Interviewer: What surface does this nanobody cover on its target, a dehydrogenase from Clostridiales Family XVII. Incertae Sedis?

The target sequence, possibly a single domain, is: MIAIARLADEARAEQMGQLFQTLLGLPPEQQREQMQALIGQMAEQATDAEYLALCRTNMTLAAQLPEPVLQGFLDLRRQAVAALPAAWQERDQRLLMEAFRTLPESVQAPIGRVMGL

The starting nanobody is: QVQLQESGGGLVQAGGSLRLSCAASGTLLIIIRMGWYRQAPGKEREFVATITLSERTKYADSVKGRFTISRDNAKNTVYLQMNSLKPEDTAVYYCAVKAFEITGNNKLTEYWGQGTQVTVSS

Predicted structure:
């Protein structure tokens, strides 16, 4: 995950896109478990710049999902983060919002509708 | 099944403008990158422009300052605004999209349109 954060934007999107497709093909319980492992690795090992890069790319991909699928994805992500140490939850919340603010309206709008922002 | 439909080609006088469109259709499609390529008769296909999900753009040197690529993520559509057209811009213009379907077996794949003719008369 961390090495992917260091790639150029297009290469990062390509590799995260393939990971995203694999993740969405799993049963929900396994999706949550994989998200928990990946976000935990990010929270433990990534710099803020690396964390932000991954969040921006992930939101940009997720914003293309149909709204019911996006809702389910974000609900599972929330559950996965809730299982992490409190300090990592706080880091995720801060960096997720920072990344969100840097994204174009075409990404912000669908995510904001689902998250009530 | 992913399909690409180009439109907006045609005949225009030198110095004129055209706007190409390419709509990607498919069920549960996630698009990574969209772009335009062109092929003149007897020549190899050449890069024109690409745009990423985050709207970062790249252009061939021959079109910089004259062409503008943009996209509408909600419609899965990419556009190419072509200004100050020259006879050497005459070619078939192809849309290219790198994407995957959420529920498909197919990995991340590059899809190509059938092309739209652009002819610039002197």
């Amino acid at each position: 995950m961390i090495a992917i954060a260091r790639l150029a934007d297009e290469a990062r999107a390509e590799q995260m896109g393939q990971l995203f497709q694999t993740l969405l093909g799993l049963p929900p319980e396994q999706q949550r478990e994989q998200m928990q492992a990946l976000i935990g690795q990010m929270a433990e090992q990534a710099t803020d710049a690396e964390y932000l890069a991954l969040c921006r790319t992930n939101m940009t991909l997720a914003a293309q999902l149909p709204e019911p699928v996006l809702q389910g994805f974000l609900d599972l992500r929330r559950q996965a983060v809730a299982a992490l140490p409190a300090a990592w939850q706080e880091r995720d919340q801060r960096l997720l919002m920072e990344a969100f603010r840097t994204l174009p309206e075409s990404v912000q709008a669908p995510i904001g509708r689902v998250m009530g922002l | 099944q992913v399909q690409l439909q180009e439109s907006g080609g045609g005949l225009v006088q030198a110095g004129g403008s055209l706007r190409l469109s390419c709509a990607a259709s498919g069920t549960l499609l996630i698009i990574i990158r969209m772009g335009w390529y062109r092929q003149a008769p007897g020549k190899e296909r050449e890069f024109v422009a690409t745009i990423t999900l985050s709207e970062r753009t790249k252009y061939a040197d021959s079109v910089k300052g004259r062409f503008t690529i943009s996209r509408d993520n909600a419609k899965n559509t990419v556009y190419l605004q072509m200004n100050s057209l020259k006879p050497e811009d005459t070619a078939v213009y192809y849309c290219a999209v790198k994407a995957f379907e959420i529920t498909g077996n197919n990995k991340l794949t590059e899809y190509w349109g059938q092309g739209t003719q652009v002819t610039v008369s002197s």

Designer: The surface is mostly helical. With each chain numbered sequentially, the target offers acidic Asp9, Glu10 and Glu14, small Ala13 and Gly17, polar Gln21 and Gln64, and hydrophobic Leu24, Leu61, Leu65 and Pro66. All structures and binding effects here are model predictions, not experimental findings.

Interviewer: Each mutant is compared with the template, the best design so far. What happens with p.Ile32Leu in CDR1 plus p.Gly104Phe and p.Leu108Phe in CDR3?

Designer: Predicted affinity falls. Leu32 adds contact with target Glu10, but Phe104 only grazes target Gln21, and Phe108 loses target Gln18. The binder's Ile102 also leaves target Leu65. No single substitution can be blamed.

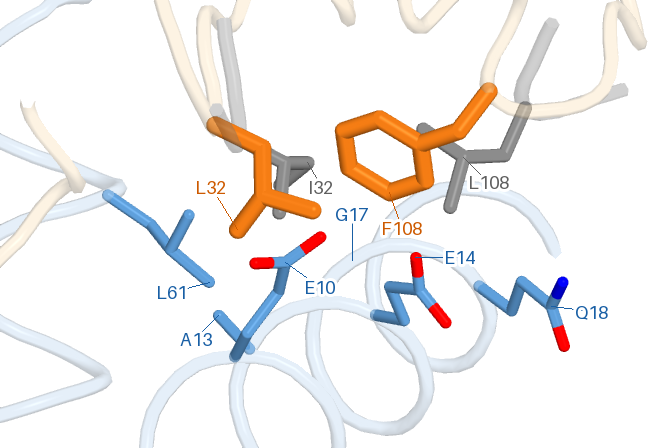
p.Ile32Leu and p.Leu108Phe near target Glu10, Glu14 and Gln18, with old side chains gray, new ones orange and target residues blue. The close-ups each come from a single predicted structure, whose polar contacts are dashed; a bond that most other predictions lack is treated as absent in the text.

Interviewer: What about p.Glu55Asp in CDR2?

Designer: It lowers predicted affinity. Glu55 brushes target Pro104 and Ser106, while the shorter aspartate reaches only Pro104, and the binder's Leu53 loses target Leu61. The charge is unchanged, so length probably matters.

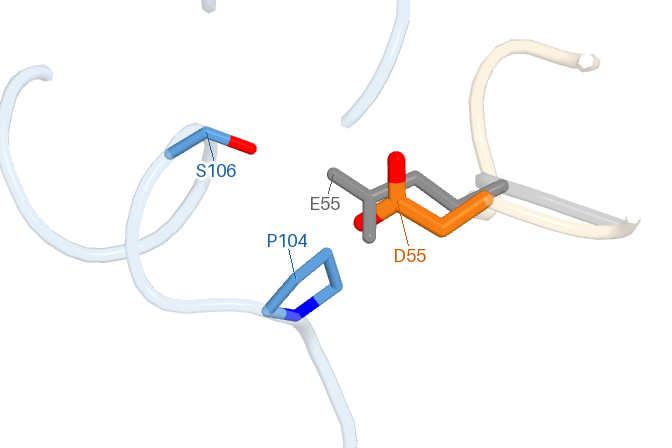
p.Glu55Asp beside target Pro104 and Ser106.

Interviewer: And p.Leu28Phe, p.Ile32Ala and p.Leu53Phe together?

Designer: Predicted affinity falls sharply. The original side chains rest against target Pro66, against Ala13 and Glu14, and against Thr60 and Leu61, respectively. The mutant has no reliable placement, so its contacts cannot be read.

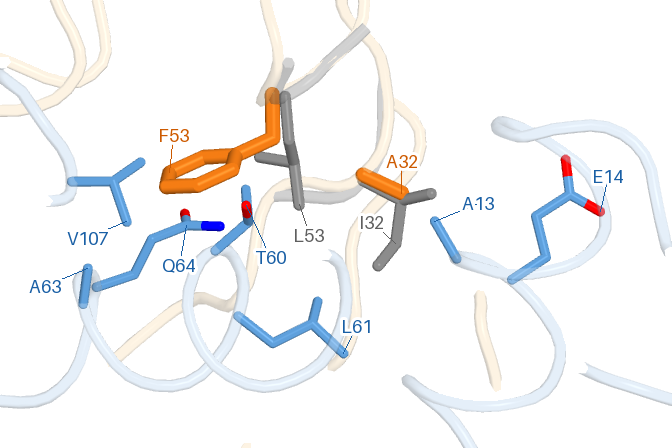
p.Leu53Phe and p.Ile32Ala, laid onto the template's pose, near target Ala13, Thr60 and Leu61.

Interviewer: How does p.Ile30Ala fare in CDR1?

Designer: Predicted affinity drops. Isoleucine lies against target Gln64, which alanine scarcely reaches. Farther away, the binder's Lys98 loses its salt bridge to target Glu14, and its Ile102 leaves target Leu24. The bulk at 30 may help seat the whole binder.

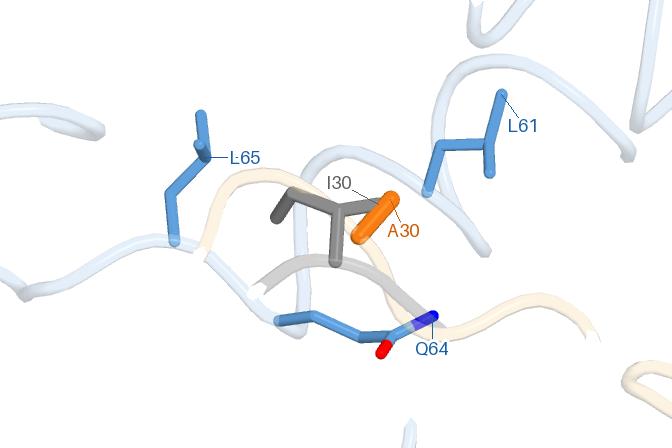
p.Ile30Ala beside target Leu61, Gln64 and Leu65.

Interviewer: And p.Leu53Ala in CDR2?

Designer: Predicted affinity rises, and this mutant becomes the template. Leucine presses on target Thr60 and Leu61, whereas alanine just skims Thr60, Gln64 and Val107. Some packing on target Glu14 and Gln18 also goes, so added contact is not the explanation. Perhaps leucine crowds this spot.

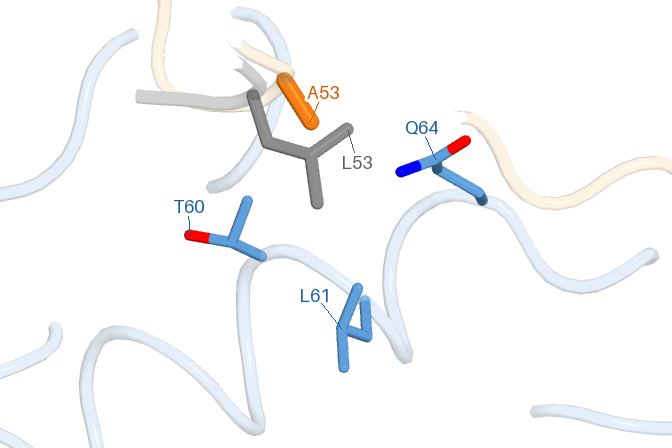
p.Leu53Ala beside target Thr60, Leu61 and Gln64.

Interviewer: With Ala53 in place, what do p.Ile32Arg, p.Phe100Leu and p.Leu108Val do?

Designer: They bring a large fall in predicted affinity. In the template these positions cover target Ala13, Gly17, Gln21 and Glu14, all along one helix. The mutant finds no dependable pose, and this result alone cannot separate the substitutions.

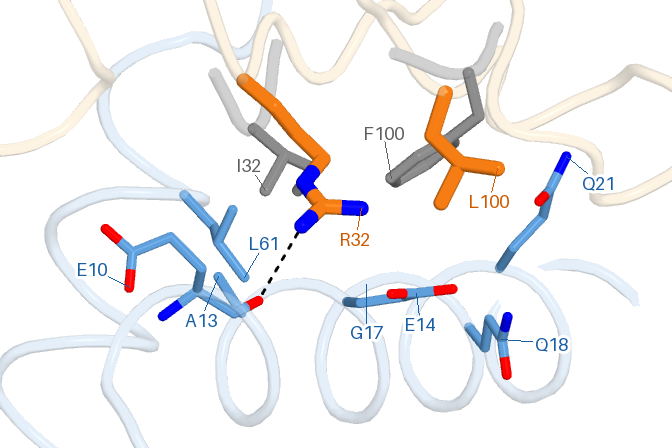
p.Ile32Arg and p.Phe100Leu near target Ala13, Gly17 and Gln21.

Interviewer: What about p.Ile31Leu, p.Ile32Glu and p.Arg33Met, all in CDR1?

Designer: Predicted affinity falls steeply, and the binding geometry becomes uncertain. Methionine cannot make Arg33's salt bridge to target Glu10, and Glu32 puts a negative charge beside an acidic patch. Either could contribute.

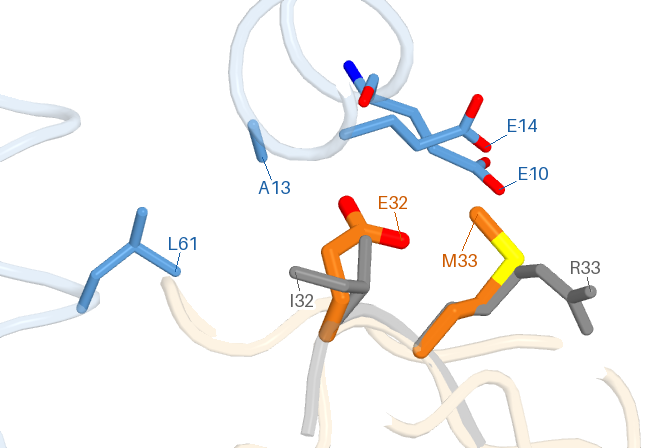
p.Ile32Glu and p.Arg33Met, laid onto the template's pose, near target Glu10, Ala13 and Glu14.

Interviewer: And p.Leu29Thr, p.Ile31Tyr and p.Lys98Tyr?

Designer: Predicted affinity goes down. Position 29 still grazes target Gln64, and 31 keeps its backbone hydrogen bond there. But Lys98 bridges to target Glu10 and Glu14, while tyrosine makes no lasting contact. The missing charge is a plausible cause, though the binder's Asn73 also loses its hydrogen bond to target Ser106.

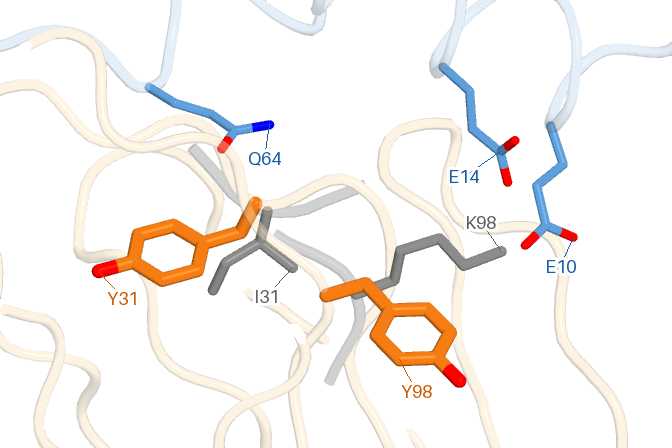
p.Lys98Tyr and p.Ile31Tyr with target Glu10, Glu14 and Gln64.

Interviewer: What does p.Asn106Leu do in CDR3?

Designer: Predicted affinity holds about steady, so the template stays. Both residues hydrogen-bond to target Gln21 through the backbone, which probably explains the tolerance.

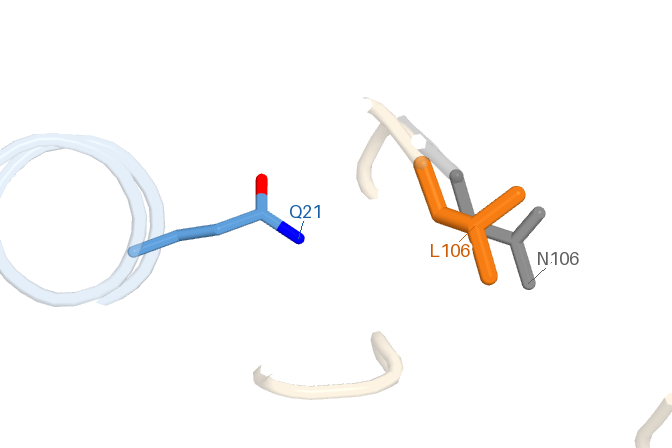
p.Asn106Leu beside target Gln21.

Interviewer: How about p.Arg33Pro, p.Arg56His and p.Ile102Tyr?

Designer: Predicted affinity plunges, with no trustworthy pose. The template's arginines pair with target Glu10 and Asp9, and Ile102 nestles against target Leu24 and Leu65. Losing charge, constraining the backbone with proline or adding a bulky ring could each play a part.

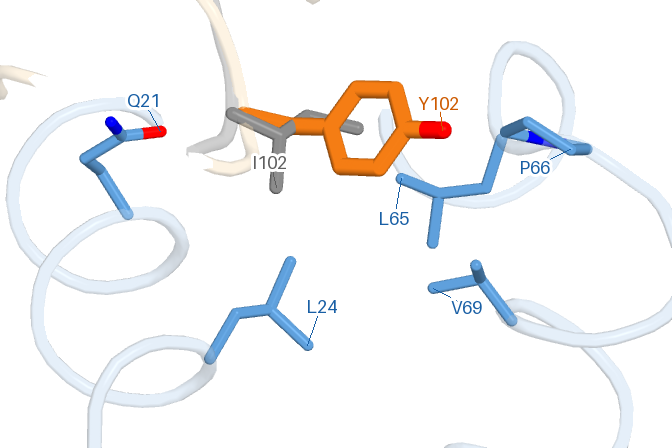
p.Ile102Tyr near target Leu24, Leu65 and Pro66.

Interviewer: And p.Lys107Gly in CDR3?

Designer: Predicted affinity is essentially unchanged, and the substitution is not kept. The lysine has no stable contact to lose, and glycine merely brushes target Gln21.

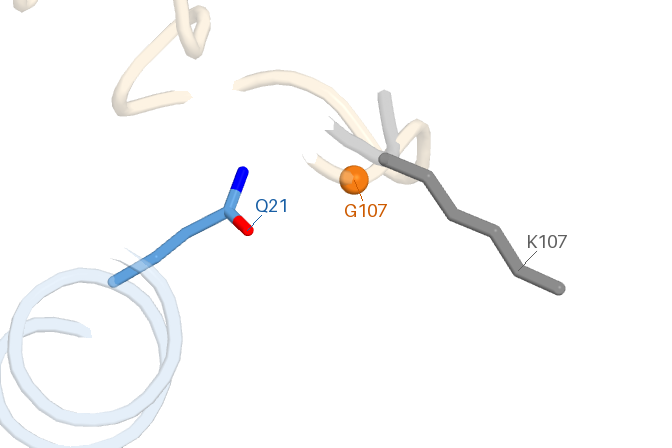
p.Lys107Gly near target Gln21.

Interviewer: What happens with p.Phe100Ala in the same loop?

Designer: Predicted affinity falls a long way. The ring lies over target Gly17 and Gln21, and with alanine no convincing pose emerges. Glycine has no side chain, so it likely leaves a shallow hollow that a ring covers and a methyl group cannot.

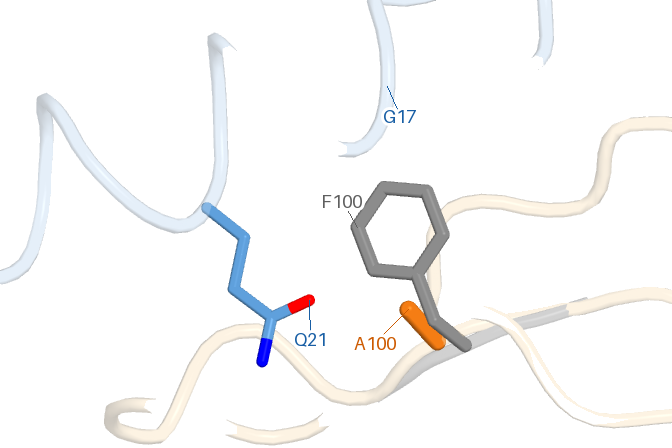
p.Phe100Ala beside target Gly17 and Gln21.

Interviewer: And p.Leu28Ala in CDR1?

Designer: There is little change in predicted affinity, so the template stands. Leucine sits against target Pro66 and alanine hardly reaches it, suggesting that this contact contributes little.

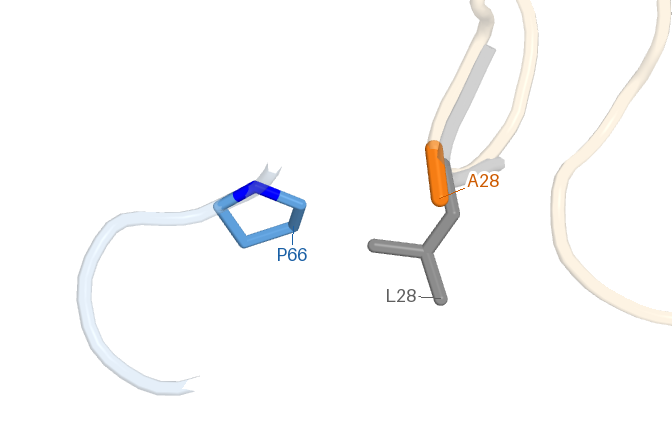
p.Leu28Ala beside target Pro66.

Interviewer: What about p.Ile30Ala with p.Glu101His and p.Leu108Ser?

Designer: Together they cut predicted affinity sharply. Ala30 gives up packing on target Leu61 and Gln64, and the binder's Ile102 again leaves target Leu24. His101 keeps the backbone bond to target Gln21, while Ser108 trades packing on target Glu14 for a hydrogen bond. Ala30 is unfavorable alone in the starting design, but may not explain the whole fall.

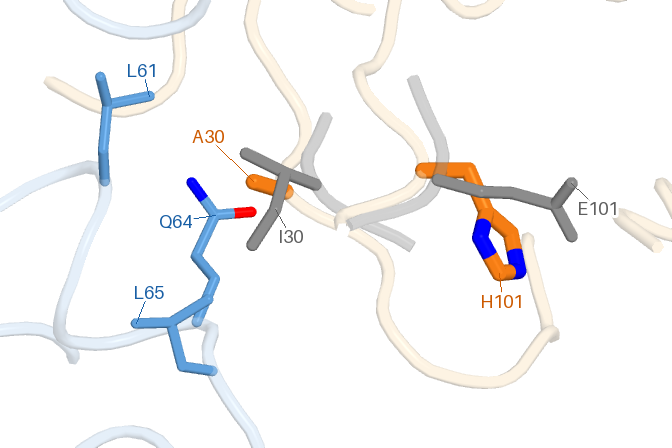
p.Ile30Ala and p.Glu101His, with target Leu61, Gln64 and Leu65.

Interviewer: How does p.Ala53Glu compare?

Designer: Predicted affinity falls. Glutamate packs against target Thr60, where alanine makes only light contact. Since leucine also does worse than alanine, the site seems to prefer a small side chain.

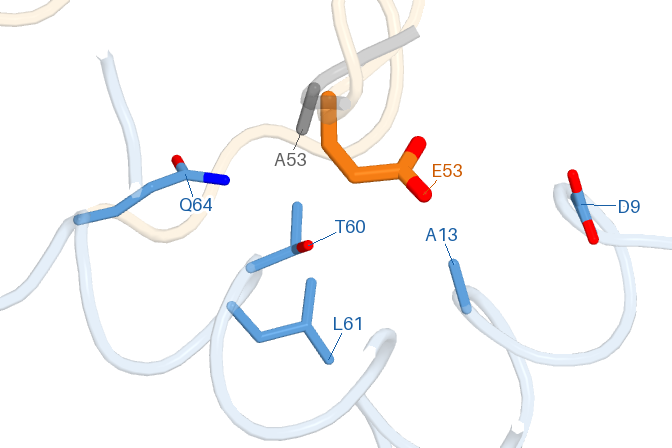
p.Ala53Glu near target Asp9, Thr60 and Leu61.

Interviewer: And p.Leu29Met, p.Ile31Thr and p.Ile32Leu?

Designer: Predicted affinity declines. Met29 still skims target Gln64, Thr31 adds a hydrogen bond to it, and Leu32 extends from target Ala13 to Glu14. The binder's Lys98 stops packing on Glu14, but the contacts do not clearly explain the decline.

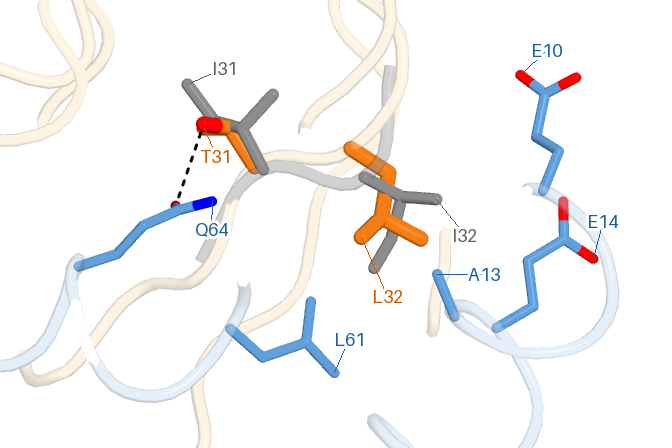
p.Ile32Leu and p.Ile31Thr near target Ala13, Glu14 and Gln64.

Interviewer: What do p.Arg56Ile, p.Ile102Leu and p.Leu108Val give?

Designer: A rise in predicted affinity, making this mutant the template. Position 56 swaps its salt bridge with target Asp9 for packing. Leu102 retains target Leu24 and Leu65 and adds Phe20, while Val108 stays on target Glu14, although the binder's Lys98 no longer packs there. Leucine may fill the hydrophobic patch better, but the credit belongs to the set.

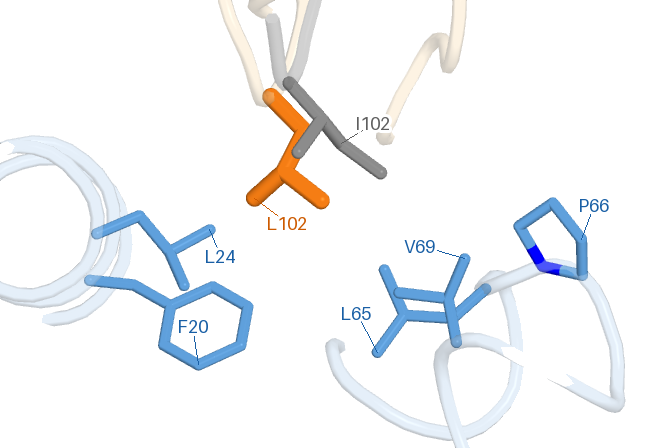
p.Ile102Leu among target Phe20, Leu24 and Leu65.

Interviewer: And p.Ile32Arg alone on that template?

Designer: Predicted affinity falls heavily, and no credible pose remains. Isoleucine rests on target Ala13. Despite the acidic residues nearby, a long, charged side chain apparently does not suit that small nonpolar spot. This could also account for the earlier mutant containing Arg32.

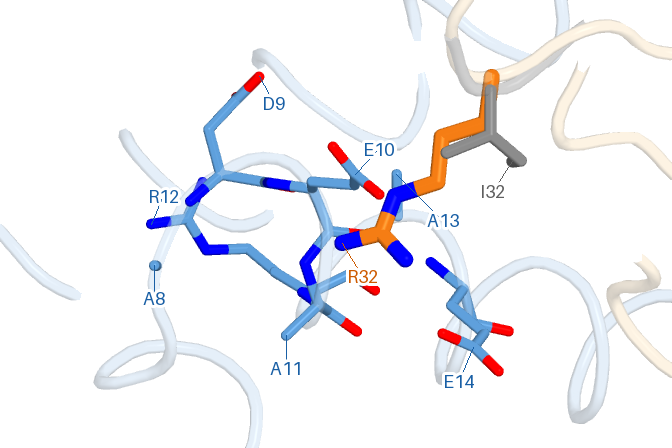
p.Ile32Arg, laid onto the template's pose, near target Glu10, Ala13 and Glu14.

Interviewer: Which design is best overall?

Designer: The one carrying p.Leu53Ala, p.Arg56Ile, p.Ile102Leu and p.Leu108Val. Its predicted affinity is far above the start's, though the modelled interface is only moderately certain.

Its sequence is: QVQLQESGGGLVQAGGSLRLSCAASGTLLIIIRMGWYRQAPGKEREFVATITASEITKYADSVKGRFTISRDNAKNTVYLQMNSLKPEDTAVYYCAVKAFELTGNNKVTEYWGQGTQVTVSS

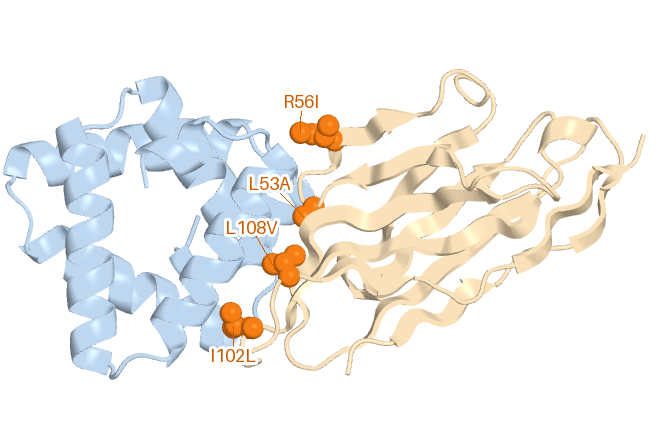
The final complex, with the target pale blue, the binder pale orange and the side chains that differ from the start as orange spheres.

Interviewer: So what does this target want from a binder?

Designer: The predictions favor Phe100 over target Gly17 and Gln21, Ile32 on target Ala13, and Ile30 against target Leu61 and Gln64. They also favor a small residue at 53 and glutamate over aspartate at 55.

With less certainty, since these positions change only in groups, they favor positive charges at 33 and 98 facing target Glu10 and Glu14, and leucine at 102 against target Phe20, Leu24 and Leu65, accompanied by Ile56 and Val108. Backbone hydrogen bonds hold target Gln21 and Gln64, while binder positions 28, 106 and 107 tolerate the substitutions tried.

The changes to avoid, by these predictions, are shrinking 30 or 100 to alanine, putting arginine at 32, and enlarging 53.